The target is the enamine deaminase RidA from Chloroflexota, a member of a family that hydrolyzes reactive enamine and imine intermediates. The binding site combines helical surfaces, one rich in charged residues, with strands and loops that offer backbone groups and nonpolar side chains. The binder is a 117-residue nanobody, numbered sequentially rather than by an antibody scheme.

Target sequence: MTINPGWKYYDNLTYAPAVRKGNMLFISGQDAAIADPTTGKLTFSEDILEQTKVIYEKFKEILEAAGASFEDVVSTTDYVTTTKNYKATAEVRRQYFGESFPASTGVIVKSLLHKGALIEIDAVAILDR

Starting nanobody: EVQLVESGGGLVQPGGSLRLSCAASGGISVLYTIGWFRQAPGKEREFVAAIYQALGITAYADSVKGRFTISADNSKNTAYLQMNSLKPEDTAVYYCAKSFLGSPYDWGQGTLVTVSS

Computed backbone of the complex, before any changes:
């Protein structure tokens, strides 16, 4: 079952914001792209903390569309292009996970697909039935 | 579908103030870029102000900087444009608009602001 919070961005893509199968919810990698307020073009904050916050706000909408919460998230993977300020993103994680943290992997990659992306995160949730 | 409805326009003297509202029937996401644009008679639509709530980022046209303030209240599904120190050249139809990830803007129907002595 495809899960989409109503984001038209995915209408012509070959992947969904998330897919639920049974009790498992697989959340596609999210980047921190925003529409530039002045130009409308896709852009990224230069601050990895701000990028991380955008990603977690995207997760929040995806989880809500699935009838889930951050407590249901069991795994995250961070794909980063830099370690600069990466450890500080833990404060952003605390704001969303509270005290219920998932298993997590962080890896440094050569690049992400969009210029300006410093971090991309995917996630898996398990929904009790 | 989300529909945007502007209100708060009217006639005001130079130096006066108005607050425009933009109600979104389907709700406002902190991930939307929400903007105000305006169009004076015989002119092209021009950018006025925008907000990206998730990061608290605002942008303003130079002609309104310091006089106009954009904000949003997600609990009311409404964005606002506070317009102070109004000038005759601010006379226009004002449109609210939203975008997600650079998608084409979804537009409201507009509200008329007339600044006249």

At the outset, the nanobody's CDR1 lies against the target helix bearing E57, K58 and E61 and also reaches A35 and P37. CDR2 meets target I34, P37, E50 and V54, CDR3 meets W7, Y9 and A33, and framework residue F47 rests on target T38. All structures and binding outcomes here are computed, and none is measured. Each design mutates the current lead, initially the starting nanobody, and is compared with it.

## Design 1: I34M

I34M leaves computed binding essentially unchanged. Neither isoleucine nor methionine at this CDR1 position makes a steady target contact, which probably explains the indifference. The mutation is not carried forward.

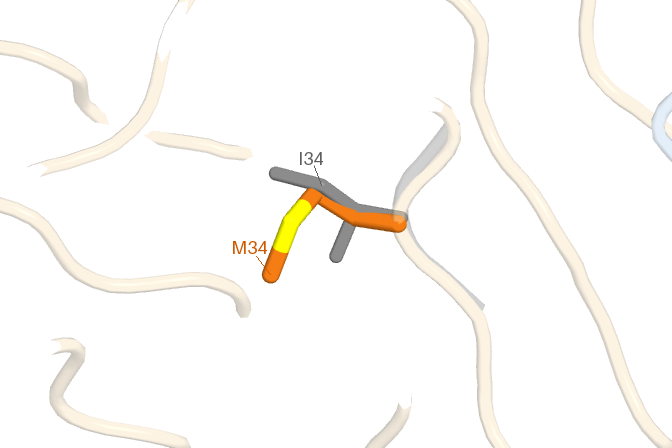
I34M, with no target residue near enough to draw; close-ups show the old side chain in gray, the new in orange and target residues in blue. Here and below, any dashes link polar atoms that lie close in one sampled model; a bond that most other predictions lack is treated as absent in the text.

## Design 2: L31R

L31R is predicted to weaken binding greatly. The CDR1 leucine lies against target E57, K58 and E61, whose side chains have nonpolar stems beneath their charged tips. Arginine might seem a natural partner for the glutamates, yet it yields no reliable bound structure. The leucine may matter because it covers those stems.

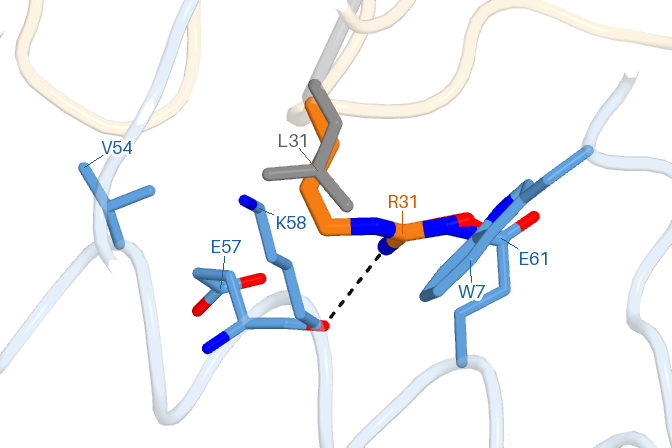
L31R beside target W7, V54, E57, K58 and E61.

## Design 3: L31E

With L31E, computed binding goes down sharply. The leucine's packing against the target helix again gives way to an uncertain placement of the nanobody. Since both charges fare badly, the loss of a fitting nonpolar group is a likelier cause than repulsion alone.

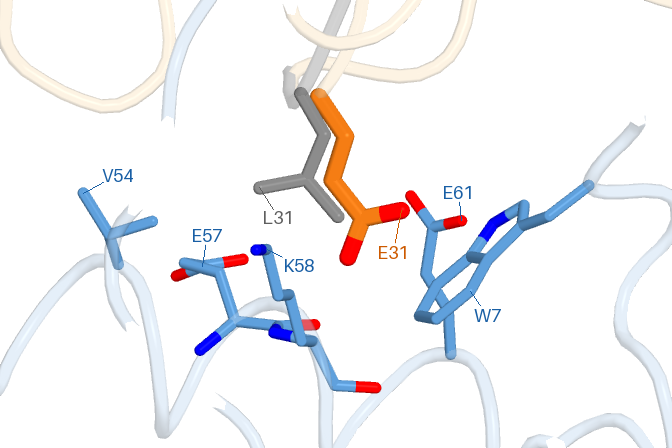
L31E, overlaid on the earlier design's pose, with target W7, V54, E57, K58 and E61.

## Design 4: F100L+Y105W

F100L+Y105W is computed to be unfavorable. In CDR3, F100 packs against target W7 and Y9, whereas leucine keeps only W7. Neighboring binder L101 also trades target Y9 and A33 for W7. Position 105 only grazes target P37 with either ring. Lost aromatic packing is a plausible cause, but the mutations are not tested separately.

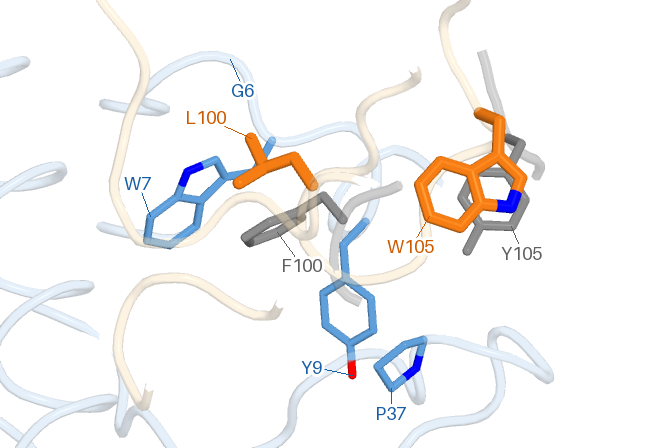
F100L+Y105W with target G6, W7, Y9 and P37.

## Design 5: L31D+A50M

L31D+A50M is predicted to bind far more weakly. It replaces both the leucine on the target helix and the small CDR2 alanine against target P37, and no dependable pose results. The earlier charged replacements at position 31 make aspartate a suspect, while the effect of A50M remains unknown.

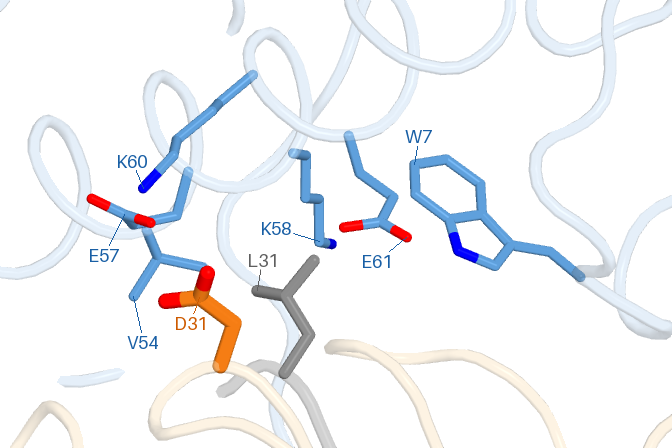
L31D near target W7, V54, E57, K58, K60 and E61.

## Design 6: V30N

Computed binding goes down with V30N. The CDR1 valine packs against target E57, which asparagine hardly reaches, although binder I57 gains contact with target P37. A nonpolar side chain seems better suited to lying along the glutamate's stem.

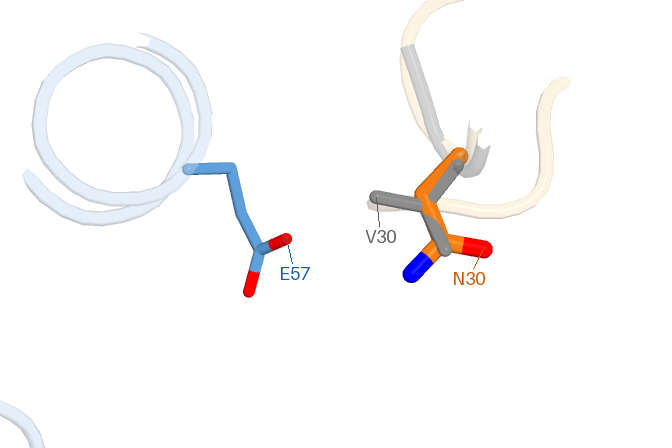
V30N next to target E57.

## Design 7: G102D

G102D is predicted to strengthen binding. The CDR3 glycine only brushes target A35, G40 and L42, whereas aspartate packs against L42. Binder L55 and L101 gain contact with target I34, and binder I57 with P37, although binder T33 loses its hydrogen bond to the A35 backbone and its packing on P37. A side chain here may fill a gap or steady the loop. This design becomes the current lead.

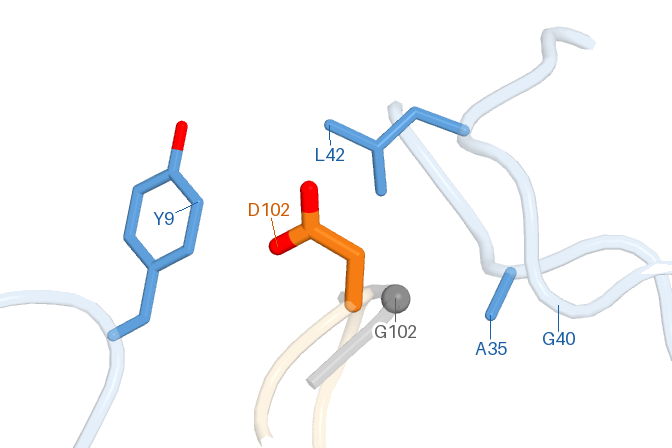
G102D among target Y9, A35, G40 and L42.

## Design 8: I28L+S99T

I28L+S99T is computed to be favorable. CDR1 position 28 has no steady target contact before or after, and CDR3 position 99 goes from none to a light touch on target A35. Binder T33 regains its hydrogen bond to the A35 backbone and packs against that residue, and binder D102 reaches target Y9, while binder L55 leaves target I34. The benefit appears indirect and cannot be assigned to either mutation. Both enter the current lead.

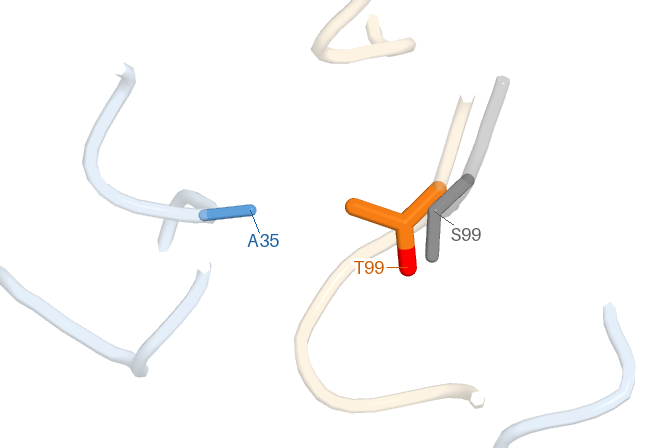
S99T beside target A35.

## Design 9: A54H

A54H is predicted to weaken binding. The CDR2 alanine scarcely meets target K53 and E57, while histidine packs against K53, V54 and E57 and hydrogen-bonds to the K53 backbone. Binder F47, however, loses target T38. The added contacts do not explain the outcome, though burying a polar ring may carry a cost.

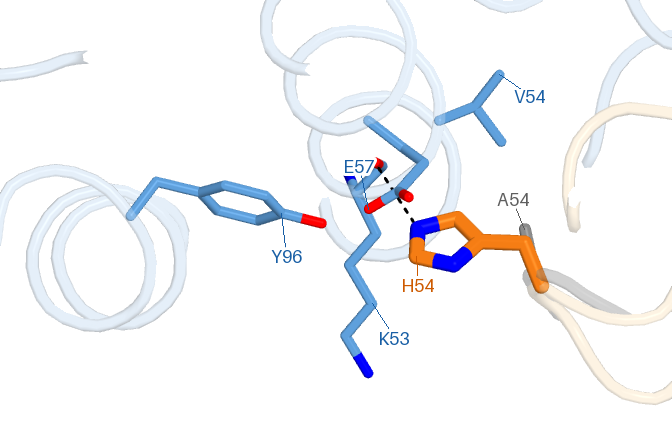
A54H with target K53, V54, E57 and Y96.

## Design 10: F100W

F100W sends computed binding steeply down. Tryptophan keeps target W7 but exchanges Y9 for K58, and binder T33 stops packing against target A35. Like leucine earlier, it fails to bridge W7 and Y9, suggesting that phenylalanine has the shape this space requires.

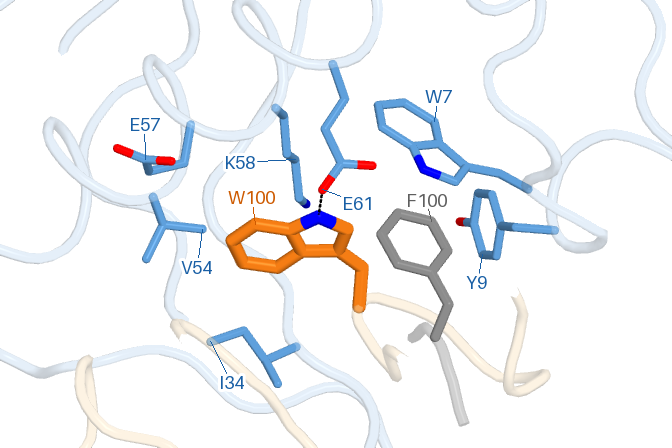
F100W amid target W7, Y9, I34, V54, E57, K58 and E61.

## Design 11: S29H+S103Y

S29H+S103Y is computed to be highly unfavorable. In the current lead, S29 of CDR1 hydrogen-bonds to target E61, and S103 of CDR3 to the backbone of target Y9. With rings replacing both serines, the complex cannot be modelled with confidence. Crowding at either position could be responsible.

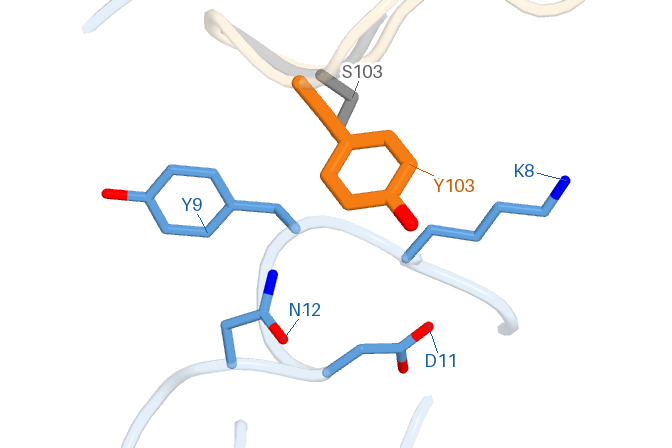
S103Y near target K8, Y9, D11 and N12.

## Design 12: L31F

The L31F design is predicted to bind much more weakly. Phenylalanine preserves the nonpolar character of the leucine against target E57, K58 and E61, yet gives no reliable pose. Hydrophobicity alone therefore seems insufficient, and the position probably also selects for size and shape.

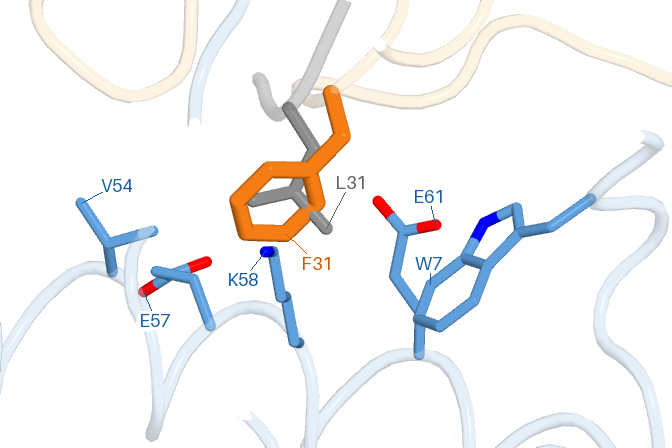
L31F beside target W7, V54, E57, K58 and E61.

## Design 13: L55M

Computed binding goes down a long way with L55M. The CDR2 leucine packs against target E50 and V54, whereas methionine turns to I34 and S45. Binder T33 also loses its packing on target A35, and binder F47 on T38. The branched leucine may hold CDR2 against the helix in a way that flexible methionine does not.

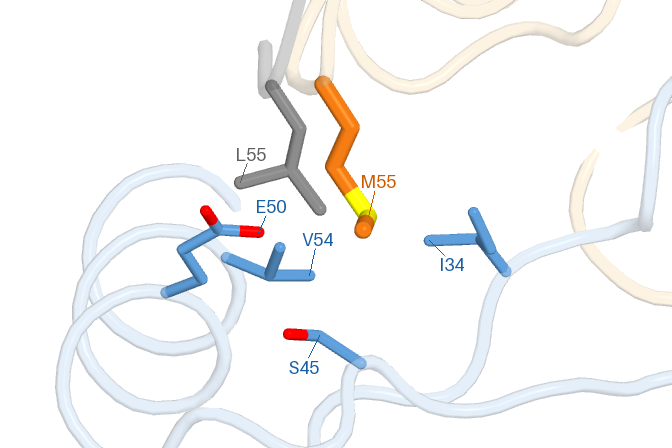
L55M with target I34, S45, E50 and V54.

## Design 14: A54L

With A54L, computed binding goes up. Where alanine only skims the helix, leucine packs against target K53, V54 and E57. Histidine reaches the same residues with the opposite result, so this patch, a valine flanked by the stems of charged side chains, appears to prefer aliphatic cover. A54L joins the current lead.

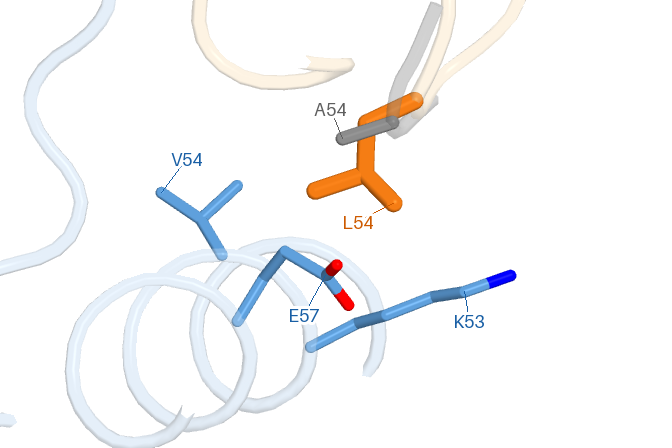
A54L against target K53, V54 and E57.

## Design 15: D102G

The reversion D102G is predicted to weaken binding severely. Aspartate's packing against target Y9 and L42 is replaced by a faint contact with A35, and the nanobody shifts. Binder S29 and T33 lose their hydrogen bonds, binder L54 slides from target K53 toward E50, and binder L55 picks up target I34 and S45. D102 thus seems to help position the whole interface.

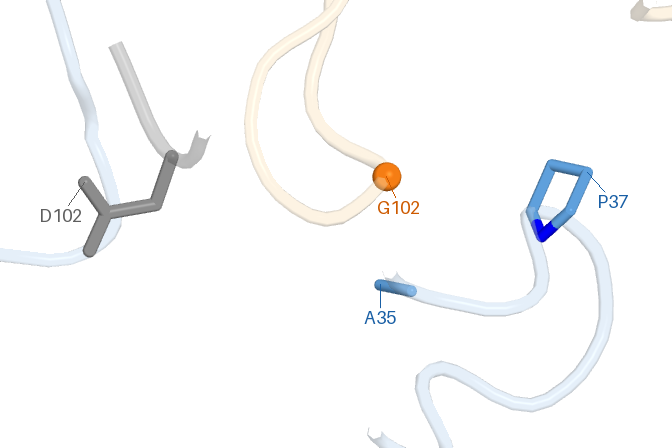
D102G, with the old binder overlaid on the new pose, near target A35 and P37.

## Design 16: S29H+S103H

S29H+S103H is computed to be strongly unfavorable. Binder H29 retains the hydrogen bond to target E61 and adds packing there. Binder H103 packs against target K8 but lacks the serine's bond to the Y9 backbone, and binder F47 loses target P37. The missing backbone bond is a plausible cause, but S29H is present in both designs that change position 103 and cannot be cleared.

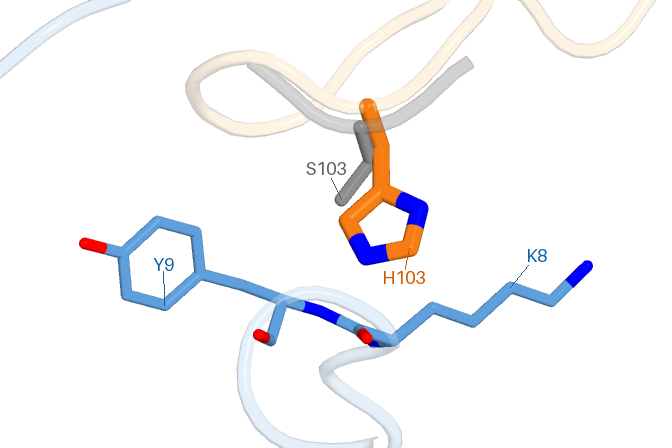
S103H beside target K8 and Y9.

## Design 17: Y52N+D102S

Y52N+D102S is predicted to bind far more weakly. In CDR2, asparagine still meets target I34, as tyrosine does, while serine at 102 keeps target L42 but loses Y9. Binder F100 moves from target Y9 to K58, binder F47 loses T38, and binder L55 gains I34. A loosened hold on Y9 may be responsible, though the smaller residue at 52 could also contribute.

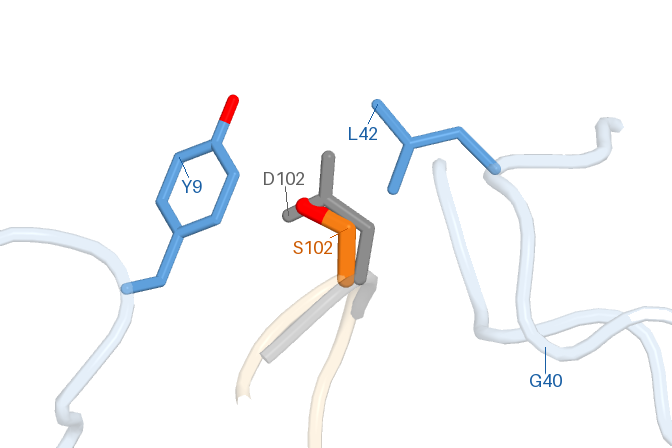
D102S with target Y9, G40 and L42.

## Design 18: T33D

For T33D, computed binding goes down drastically. The CDR1 threonine packs against target A35 and hydrogen-bonds to its backbone, and with aspartate no credible pose emerges. A carboxylate lacks threonine's hydroxyl donor and methyl group, and is probably costly to bury here.

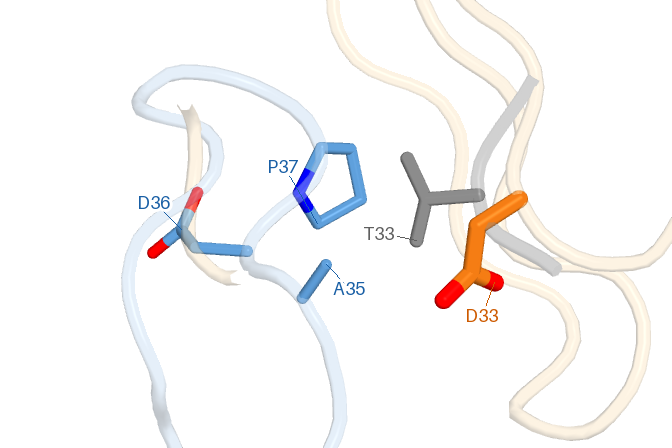
T33D, overlaid on the earlier design's pose, with target A35, D36 and P37.

## What the predictions favor

The best design overall is design 14, which carries I28L+A54L+S99T+G102D and is predicted, with a confidently modelled interface, to bind far more tightly than the starting nanobody.

Final nanobody: EVQLVESGGGLVQPGGSLRLSCAASGGLSVLYTIGWFRQAPGKEREFVAAIYQLLGITAYADSVKGRFTISADNSKNTAYLQMNSLKPEDTAVYYCAKTFLDSPYDWGQGTLVTVSS

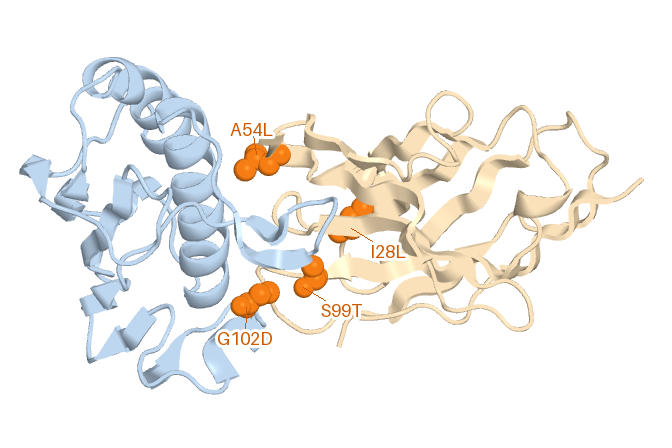
The final complex, with the target in pale blue, the nanobody in pale orange and side chains that differ from the start as orange spheres.

Along the target helix from E50 to E61, the predictions favor aliphatic side chains despite the surface charge: valine at binder position 30 and leucine at 31, 54 and 55. At target W7 and Y9 they favor phenylalanine at binder position 100, supported by L101 and by an aspartate at 102 that spans target Y9 and L42.

Small hydroxyl residues supply the hydrogen bonds, from binder T33 to the target A35 backbone, S103 to the Y9 backbone and S29 to E61, although the serines are only tested together. Binder F47, A50, I57 and A59 cover the target's P37 and T38 loop, Y52 rests on target I34, and D106 forms a salt bridge with target K8, but none of these is mutated on its own.

The predictions argue against charge or an aromatic ring at binder position 31, asparagine at 30, aspartate at 33, histidine at 54, methionine at 55, tryptophan at 100, glycine at 102, and rings in place of both serines. They favor side chains that fit closely while preserving the hold on target Y9, A35 and the helix.